# Shaping a minibinder against HypA

The starting design is a 72-residue minibinder that lies against the bacterial hydrogenase maturation factor HypA.

Target sequence: MHELGLVFEVLNRVKGAVEENQIEPQQVAAVVLDVGEASTVVPKYMKECWPAAVDRTEYEHVDLKINELTAVVECKQCGNLYEYLNNDRKCPKCGCEKAALVTGKEFQLKEILLYDD

Starting binder sequence: NTLRIKRYAPLSEERILEAASVQVKRLKRQGERYTPRIEYDSKGEPLIVLDQIGVEPEKGVLPDPLNIPLLN

Co-folded model of the target and the binder:
């Protein structure tokens, strides 16, 4: 449900950009997103929902590509910088579970790729 | 490919690069090689930028990504 609404919003933004730049929809090859692990957006679900946004439209052929970024956090006890999810949400140096997000909350339309000519 | 990563905590430049290296190592495990650098936005705030190594830049790119806020 959440990702279903997001893929429609993404396509609406793509349509606006394509129209503004006077590009034929058939020239669009792919839509690229940056998605961080801390964004609550699930790339797998975005890809599963993408057909619902593009089917029976001029964009039915368009691929959805996602750059996945890990959530990097800083341990509040020792200051270690580490991957939050890959370490089971625990600091690998001291075991503390209290951490502050540093990076990895992206959710953005990065670019629209066109076919080569 | 060039990734622009927002920072959600104040850090010195040294610490920003340490955070970037964590991201670079994650991407390397996924088979993608990036080199980090710092850019500064119009307000003088540092931004992490990762440039992909050994891949030609994308061509035929339309301008400017959307910053789509998270919806519930």
């Amino acid at each position: 449900m959440h990702e279903l609404g997001l893929v429609f919003e993404v396509l609406n933004r793509v349509k606006g950009a394509v129209e503004e730049n006077q590009i034929e929809p058939q020239q669009v090859a792919a839509v690229v997103l940056d998605v961080g692990e801390a964004s609550t957006v699930v790339p797998k679900y975005m890809k599963e929902c993408w057909p619902a946004a593009v089917d029976r439209t001029e964009y039915e052929h368009v691929d959805l590509k996602i750059n996945e970024l890990t959530a990097v956090v800083e341990c509040k006890q020792c200051g270690n910088l580490y991957e939050y999810l890959n370490n089971d949400r625990k600091c690998p140096k001291c075991g503390c579970e209290k951490a502050a997000l540093v990076t990895g909350k992206e959710f953005q339309l990065k670019e629209i790729l066109l076919y080569d000519d | 490919n060039t990734l622009r990563i927002k920072r959600y905590a104040p850090l010195s430049e040294e610490r920003i690069l340490e955070a970037a290296s964590v991201q670079v190592k994650r991407l390397k495990r996924q088979g993608e090689r990036y080199t980090p650098r710092i850019e500064y936005d119009s307000k003088g705030e540092p931004l992490i930028v990762l440039d992909q190594i050994g891949v030609e830049p994308e061509k035929g790119v339309l301008p400017d990504p959307l910053n789509i806020p998270l919806l519930n």

The binder's first strand and the following loop run along the target from Leu101 to Lys110. Its helix faces target Thr70, Val72 and several glutamates, while its tail reaches across target Ile112, Leu109 and Phe107. All structures and binding effects described here come from computation, not measurement.

Each mutant is built from, and compared with, the incumbent: the best design so far.

## 1. Position 60

What does isoleucine in place of Gly60 do in a binder loop?

Result: Predicted affinity falls sharply, and the starting design stays. Gly60 makes a backbone hydrogen bond with target Leu114. A branched side chain may restrict a backbone shape that glycine allows, but the mutant cannot be placed reliably enough to tell.

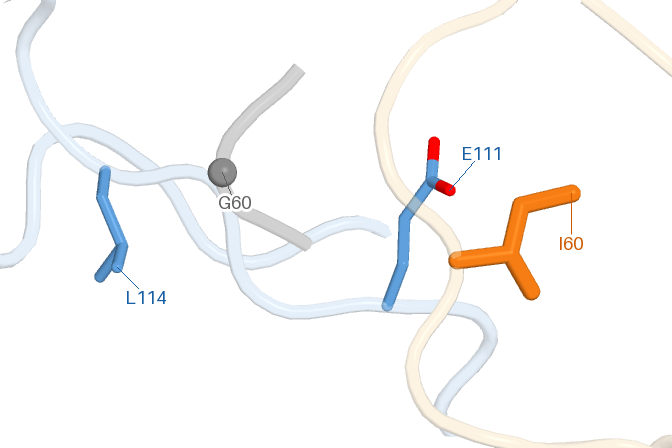
Isoleucine (new, orange) in place of binder Gly60 (old, gray), overlaid on the earlier pose with target Glu111 and Leu114 (blue). In every panel, a dashed line is a polar contact in that particular model; only those that persist from model to model count as bonds in the text.

## 2. Positions 11 and 72

How does the binder fare with valine in place of Leu11 and isoleucine in place of Asn72, both in loops?

Result: It is expected to be a far weaker binder, so neither mutation is kept. Leu11 rests against target Val102, whereas Asn72 has no steady partner. The mutant's pose is uncertain, leaving the cause unresolved.

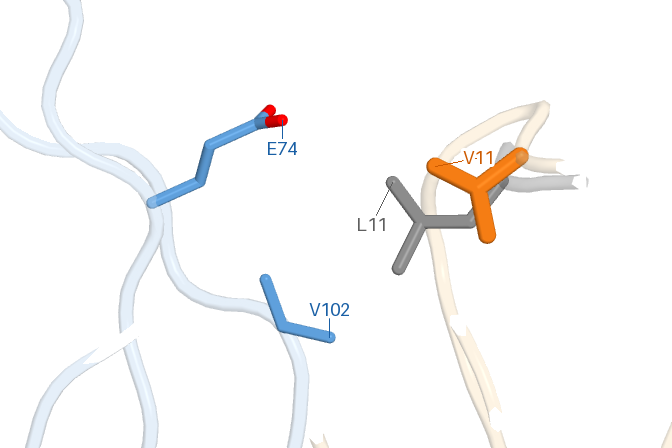
Valine in place of binder Leu11, overlaid on the earlier pose with target Glu74 and Val102.

## 3. Positions 5 and 67

What follows from lysine in place of Ile5 and leucine in place of Asn67, both on binder strands?

Result: This much poorer predicted binder is set aside. Ile5 sits against target Leu69 and Thr103, and binder Asn67 grazes target Phe107. Putting a charge beside Leu69 could be costly, though without a dependable pose or separate mutants neither change can be blamed.

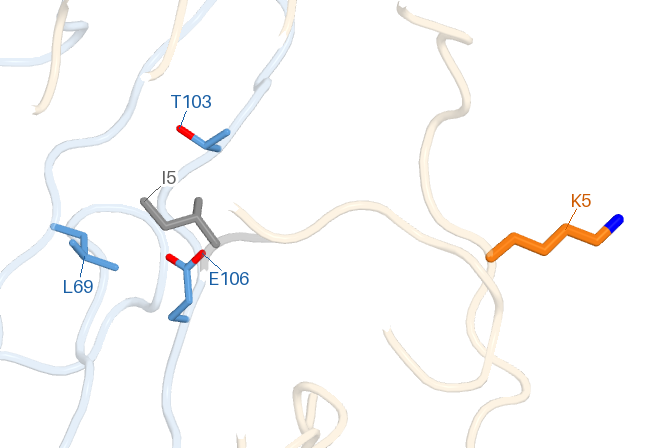
Lysine in place of binder Ile5, overlaid on the earlier pose with target Leu69, Thr103 and Glu106.

## 4. Position 11

What happens with tyrosine in place of Leu11, in the loop before the binder's helix?

Result: Predicted affinity falls, and leucine stays. Tyrosine still touches target Val102 and adds a hydrogen bond to Glu74. Elsewhere, binder Tyr8 and Val22 lose some packing, and Arg26 loses its hydrogen bond to target Thr70. Accommodating the larger ring may cost more than its new bond repays.

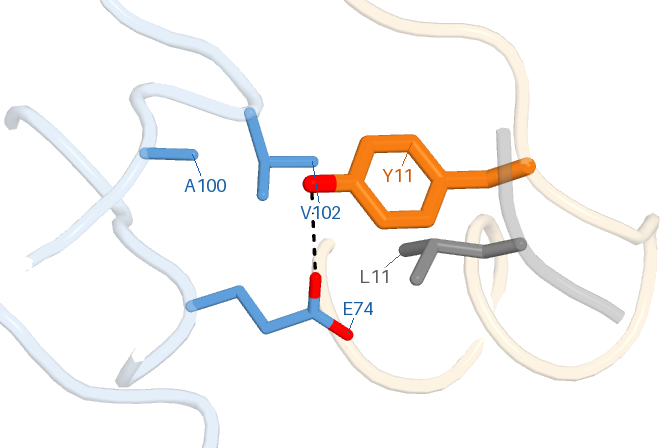
Tyrosine in place of binder Leu11, with target Glu74, Ala100 and Val102.

## 5. Positions 8 and 15

What about phenylalanine in place of Tyr8 in that loop, with glutamate in place of Arg15 in the helix?

Result: Predicted affinity falls steeply, and both are dropped. Tyr8 pairs its backbone with target Val102, while Arg15 forms a salt bridge with target Glu74 and a hydrogen bond to the Gly79 backbone. Reversing that charge plausibly causes repulsion, but the mutant has no trustworthy pose to confirm it.

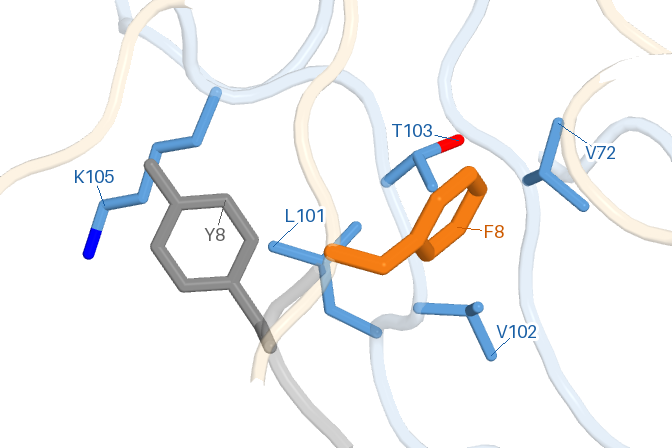
Phenylalanine in place of binder Tyr8, overlaid on the earlier pose with target Leu101, Val102 and Lys105.

## 6. Position 65

How does glutamine in place of Pro65 affect a strand in the binder's tail?

Result: Predicted affinity is about the same, so proline remains. Proline skims target Leu109, whereas glutamine leans on Lys110. Binder Leu66 and Asn67 also gain backbone hydrogen bonds to the target, yet these bring no clear advantage.

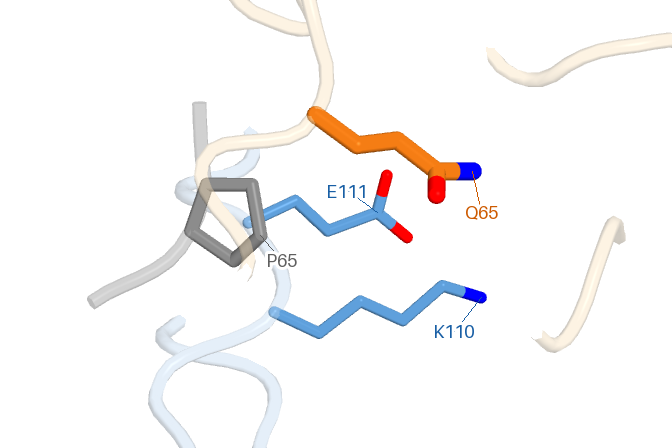
Glutamine in place of binder Pro65, with target Lys110 and Glu111 and the old binder overlaid on the new pose.

## 7. Positions 23 and 63

What comes of glutamate in place of both Gln23 in the binder's helix and Pro63 in its tail?

Result: The mutant is a poorer predicted binder and is not kept. Glu23 preserves glutamine's hydrogen bond to the target Thr70 backbone but loses contact with Leu69, and binder Arg26 loses its salt bridge to target Glu37. Position 63 has no steady contact either way. Extra negative charge may suit this acidic neighbourhood of the helix poorly.

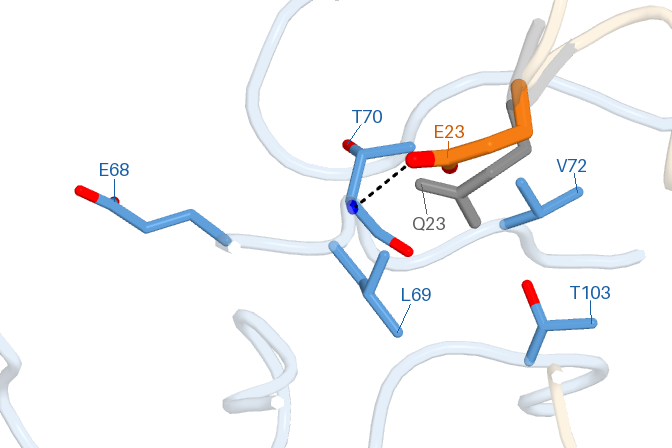
Glutamate in place of binder Gln23, with target Leu69, Thr70 and Val72.

## 8. Positions 7 and 62

What is the effect of isoleucine in place of Arg7 in a binder loop and arginine in place of Leu62 in the tail?

Result: Predicted affinity rises greatly, making this the incumbent. Position 7 only brushes target Val102, before and after. Leu62 had nestled against target Ile23 and Ile112, but Arg62 merely grazes Glu111. Binder Val61 now supplies the backbone bond to target Ile112, suggesting that the strand has slipped along its partner. The contacts do not explain so large a gain or show which mutation provides it.

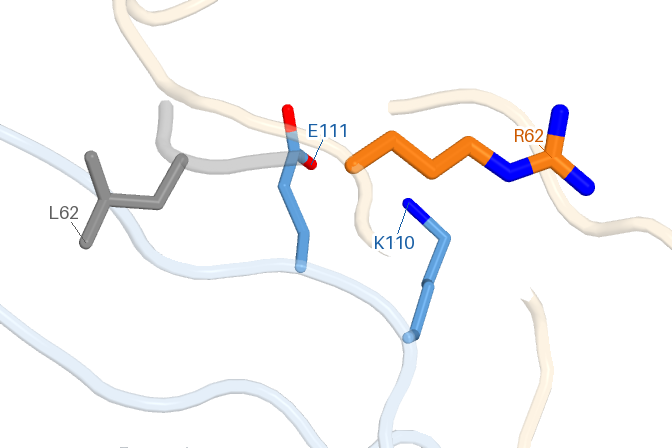
Arginine in place of binder Leu62, with target Lys110 and Glu111 and the old binder overlaid on the new pose.

## 9. Positions 6 and 61

How do the binder's strands take arginine in place of Lys6 and leucine in place of Val61?

Result: Predicted affinity holds level, and the incumbent stands. Arg6 keeps the backbone hydrogen bond to target Glu106 and adds packing there. Leu61 retains valine's contacts with target Ile23 and Ile112 and also reaches Asn21. Both mutations conserve side-chain chemistry, which may be why little changes.

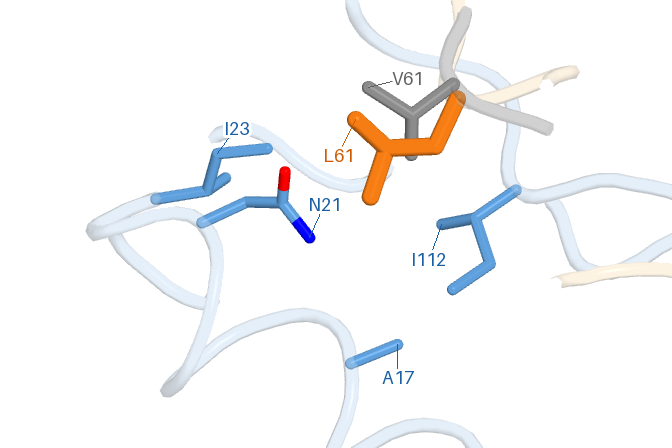
Leucine in place of binder Val61, with target Asn21, Ile23 and Ile112.

## 10. Positions 8 and 71

What do glutamate in place of Tyr8 and isoleucine in place of Leu71 do in the binder's loops?

Result: The mutant is expected to bind about as well and is not adopted. Glu8 loses contact with target Thr103 but keeps the backbone bond to Val102, which may matter more than the ring. Ile71 trades glancing contacts with target Leu6 and Thr40 for packing against His2.

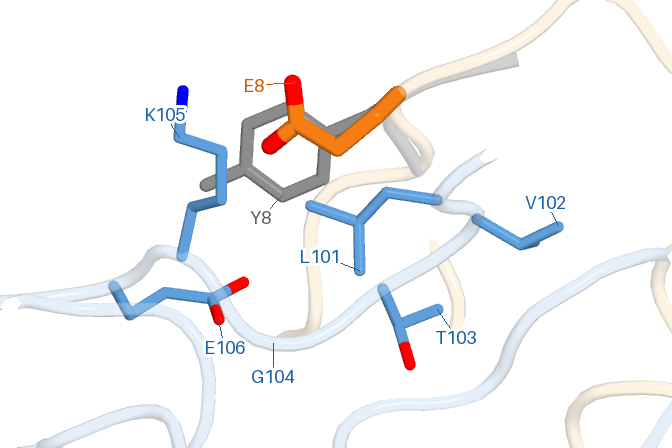
Glutamate in place of binder Tyr8, with target Leu101, Val102, Thr103 and Lys105.

## 11. Position 23

What happens with isoleucine in place of Gln23 in the binder's helix?

Result: This is a better predicted binder and becomes the incumbent. Glutamine touched target Thr70 and Val72 and hydrogen-bonded to Thr103; isoleucine packs against all of them. Valine and the threonine methyl groups offer a nonpolar surface, which probably suits a hydrophobic side chain better than glutamine or the glutamate tried earlier.

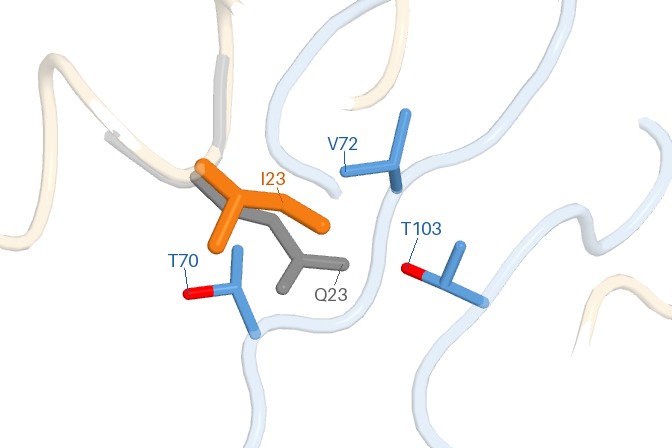
Isoleucine in place of binder Gln23, with target Thr70, Val72 and Thr103.

## 12. Positions 26 and 69

What follows from lysine in place of Arg26 in the binder's helix and valine in place of Pro69 in its tail?

Result: Predicted affinity scarcely moves, and neither is retained. Arginine forms salt bridges with target Glu37 and Glu83; lysine keeps the first and hydrogen-bonds to Thr70. Val69 loses proline's backbone bond to target Arg13. Preserving the positive charge may cushion these losses.

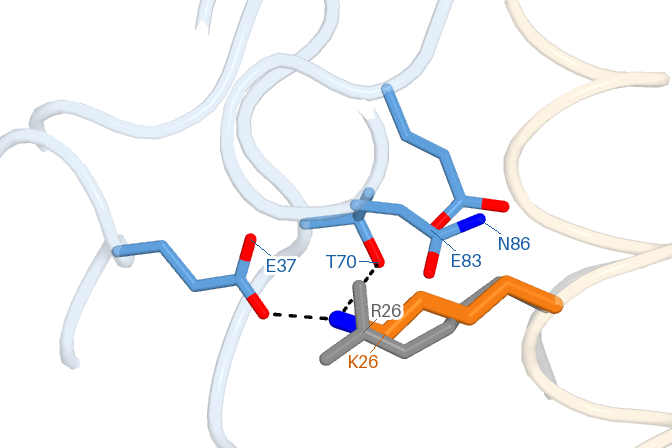
Lysine in place of binder Arg26, with target Glu37, Thr70 and Glu83.

## 13. Positions 7 and 64

How does the binder fare with valine in place of Ile7 in its loop and leucine in place of Asp64 in its tail?

Result: It is expected to be a stronger binder, and both mutations carry forward. Position 7 still just grazes target Val102. Asp64 had no steady partner, but Leu64 packs against target Asn21 and Ile112 and takes over the backbone bond to Ile112. Binder Val61 now lies by target Leu113 to Tyr115, and binder Asn72 reaches target Thr40 and Val41. Leucine seems to anchor a realigned tail, although its effect is not isolated.

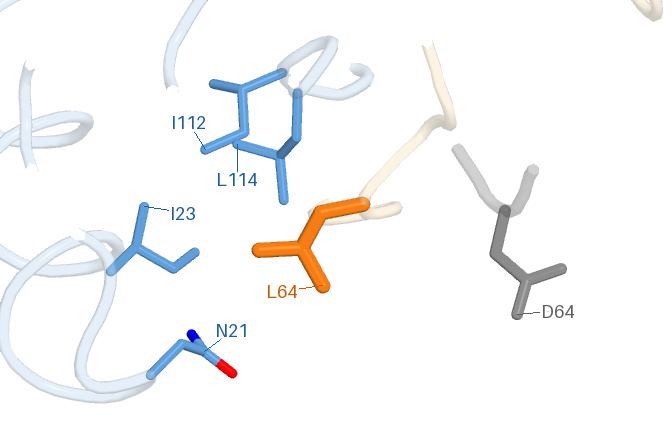
Leucine in place of binder Asp64, with target Asn21, Ile23 and Ile112 and the old binder overlaid on the new pose.

## 14. Positions 8 and 61

What about glutamate in place of Tyr8 in the binder's loop, now with lysine in place of Val61 in its tail?

Result: Predicted affinity is essentially unchanged, so the incumbent stays. Glu8 keeps its backbone pairing with target Val102 but loses touch with Thr103, Lys105 and Glu106. Lys61 leaves target Leu113 and Leu114, keeps Tyr115 and reaches Ala29, perhaps packing through its hydrocarbon stem.

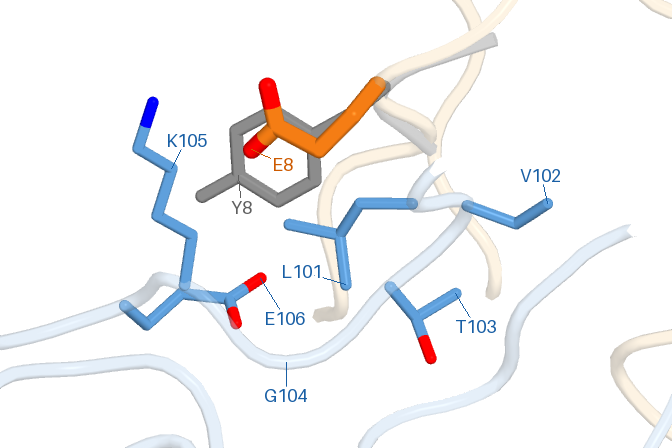
Glutamate in place of binder Tyr8, with target Leu101 through Glu106.

## 15. Positions 5 and 8

What comes of valine in place of Ile5 on the binder's first strand, together with glutamate in place of Tyr8?

Result: The mutant is a comparable predicted binder and is not carried forward. Valine preserves isoleucine's packing against target Leu69 and Thr103, suggesting that a smaller hydrophobic residue suffices. Glu8 gives up target Thr103 and Glu106 but again holds the backbone bond to Val102.

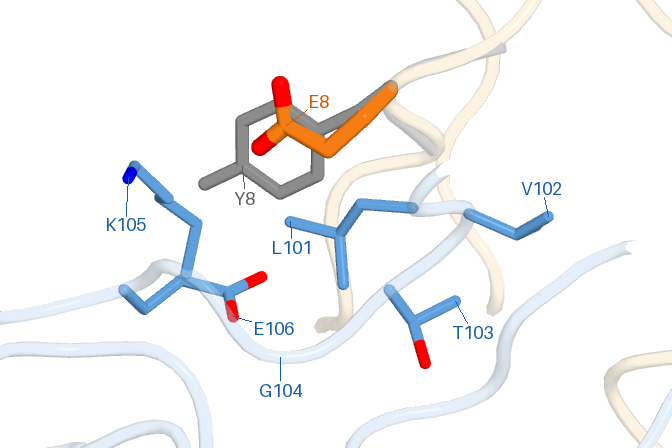
Glutamate in place of binder Tyr8, with target Val102, Thr103, Lys105 and Glu106.

## 16. Positions 65 and 71

How does the binder's tail take asparagine in place of Pro65 and methionine in place of Leu71?

Result: Expected binding is similar, and neither is kept. Position 65 lightly touches target Lys110 and Glu111 either way. Leu71 skims target Leu6 and Phe107, whereas Met71 makes a backbone hydrogen bond to Glu9. Neither side chain appears to bear much of the interface.

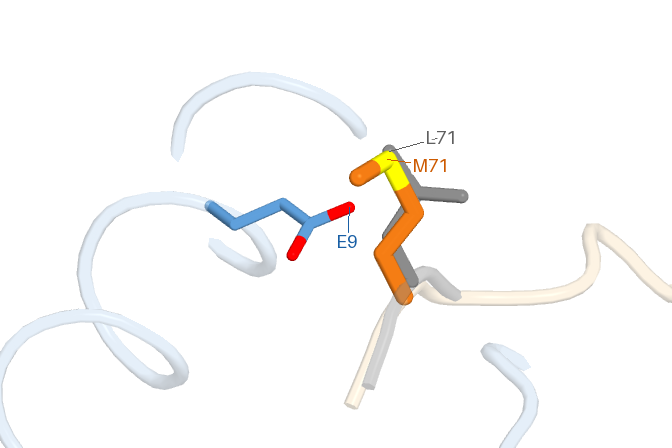
Methionine in place of binder Leu71, with target Glu9.

## 17. Position 29

What does lysine in place of Arg29 do in the binder's helix?

Result: Predicted affinity stays about level, and arginine remains. The salt bridge to target Glu83 disappears, and lysine finds no steady partner. That bridge may be dispensable because binder Arg26 also pairs with this glutamate.

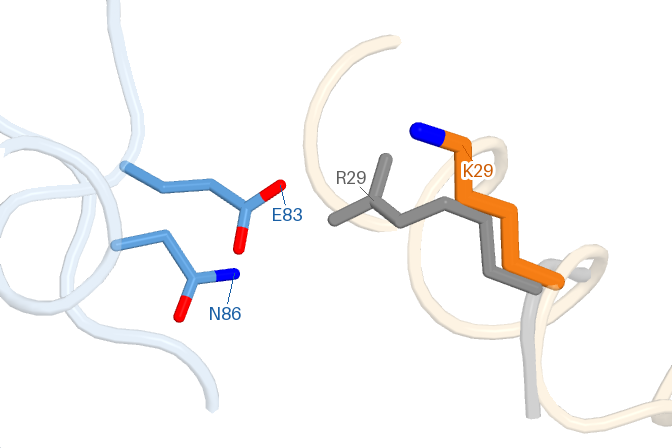
Lysine in place of binder Arg29, with target Glu83 and Asn86.

## 18. Position 11

What is the effect of valine in place of Leu11 alone, in the loop before the binder's helix?

Result: There is little change in predicted affinity, so leucine stays. Valine loses the packing against target Val102 and only brushes Glu74. This tolerance points toward isoleucine at binder position 72 as the trouble in mutant 2, although the surrounding design has changed since then.

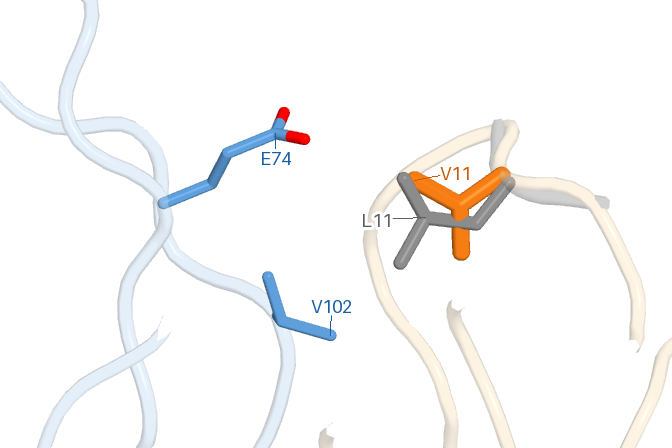
Valine in place of binder Leu11, with target Glu74 and Val102.

## The best design

Mutant 13 is the best overall, a far better predicted binder than the start, with a confidently modelled interface. It carries valine in place of Arg7, isoleucine in place of Gln23, arginine in place of Leu62 and leucine in place of Asp64.

Final binder sequence: NTLRIKVYAPLSEERILEAASVIVKRLKRQGERYTPRIEYDSKGEPLIVLDQIGVEPEKGVRPLPLNIPLLN

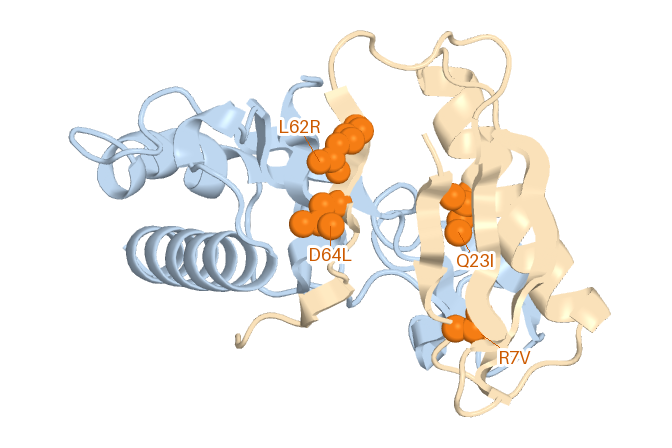
The whole final complex, with the target pale blue, the binder pale orange and side chains that differ from the start as orange spheres.

## What HypA wants from a binder

On the binder's helix, the predictions favor hydrophobic residues flanked by positive charges. Val22 and Ile23 cover target Val72, while Arg15 meets target Glu74 and Arg26 meets target Glu37 and Glu83. Lysine appears acceptable at binder positions 26 and 29.

In the tail, they favor backbone pairing along target Phe107 to Leu114, with a nonpolar side chain such as binder Leu64 against target Ile112. Near the binder's other end, position 5 suits isoleucine or valine, and position 8 tolerates glutamate while its backbone stays paired with target Val102.

The predictions argue against bulky tyrosine at binder position 11 and isoleucine in place of Gly60. Glutamate at 15 or 23, lysine at 5 and isoleucine at 72 also look best avoided, though each appears only alongside another mutation.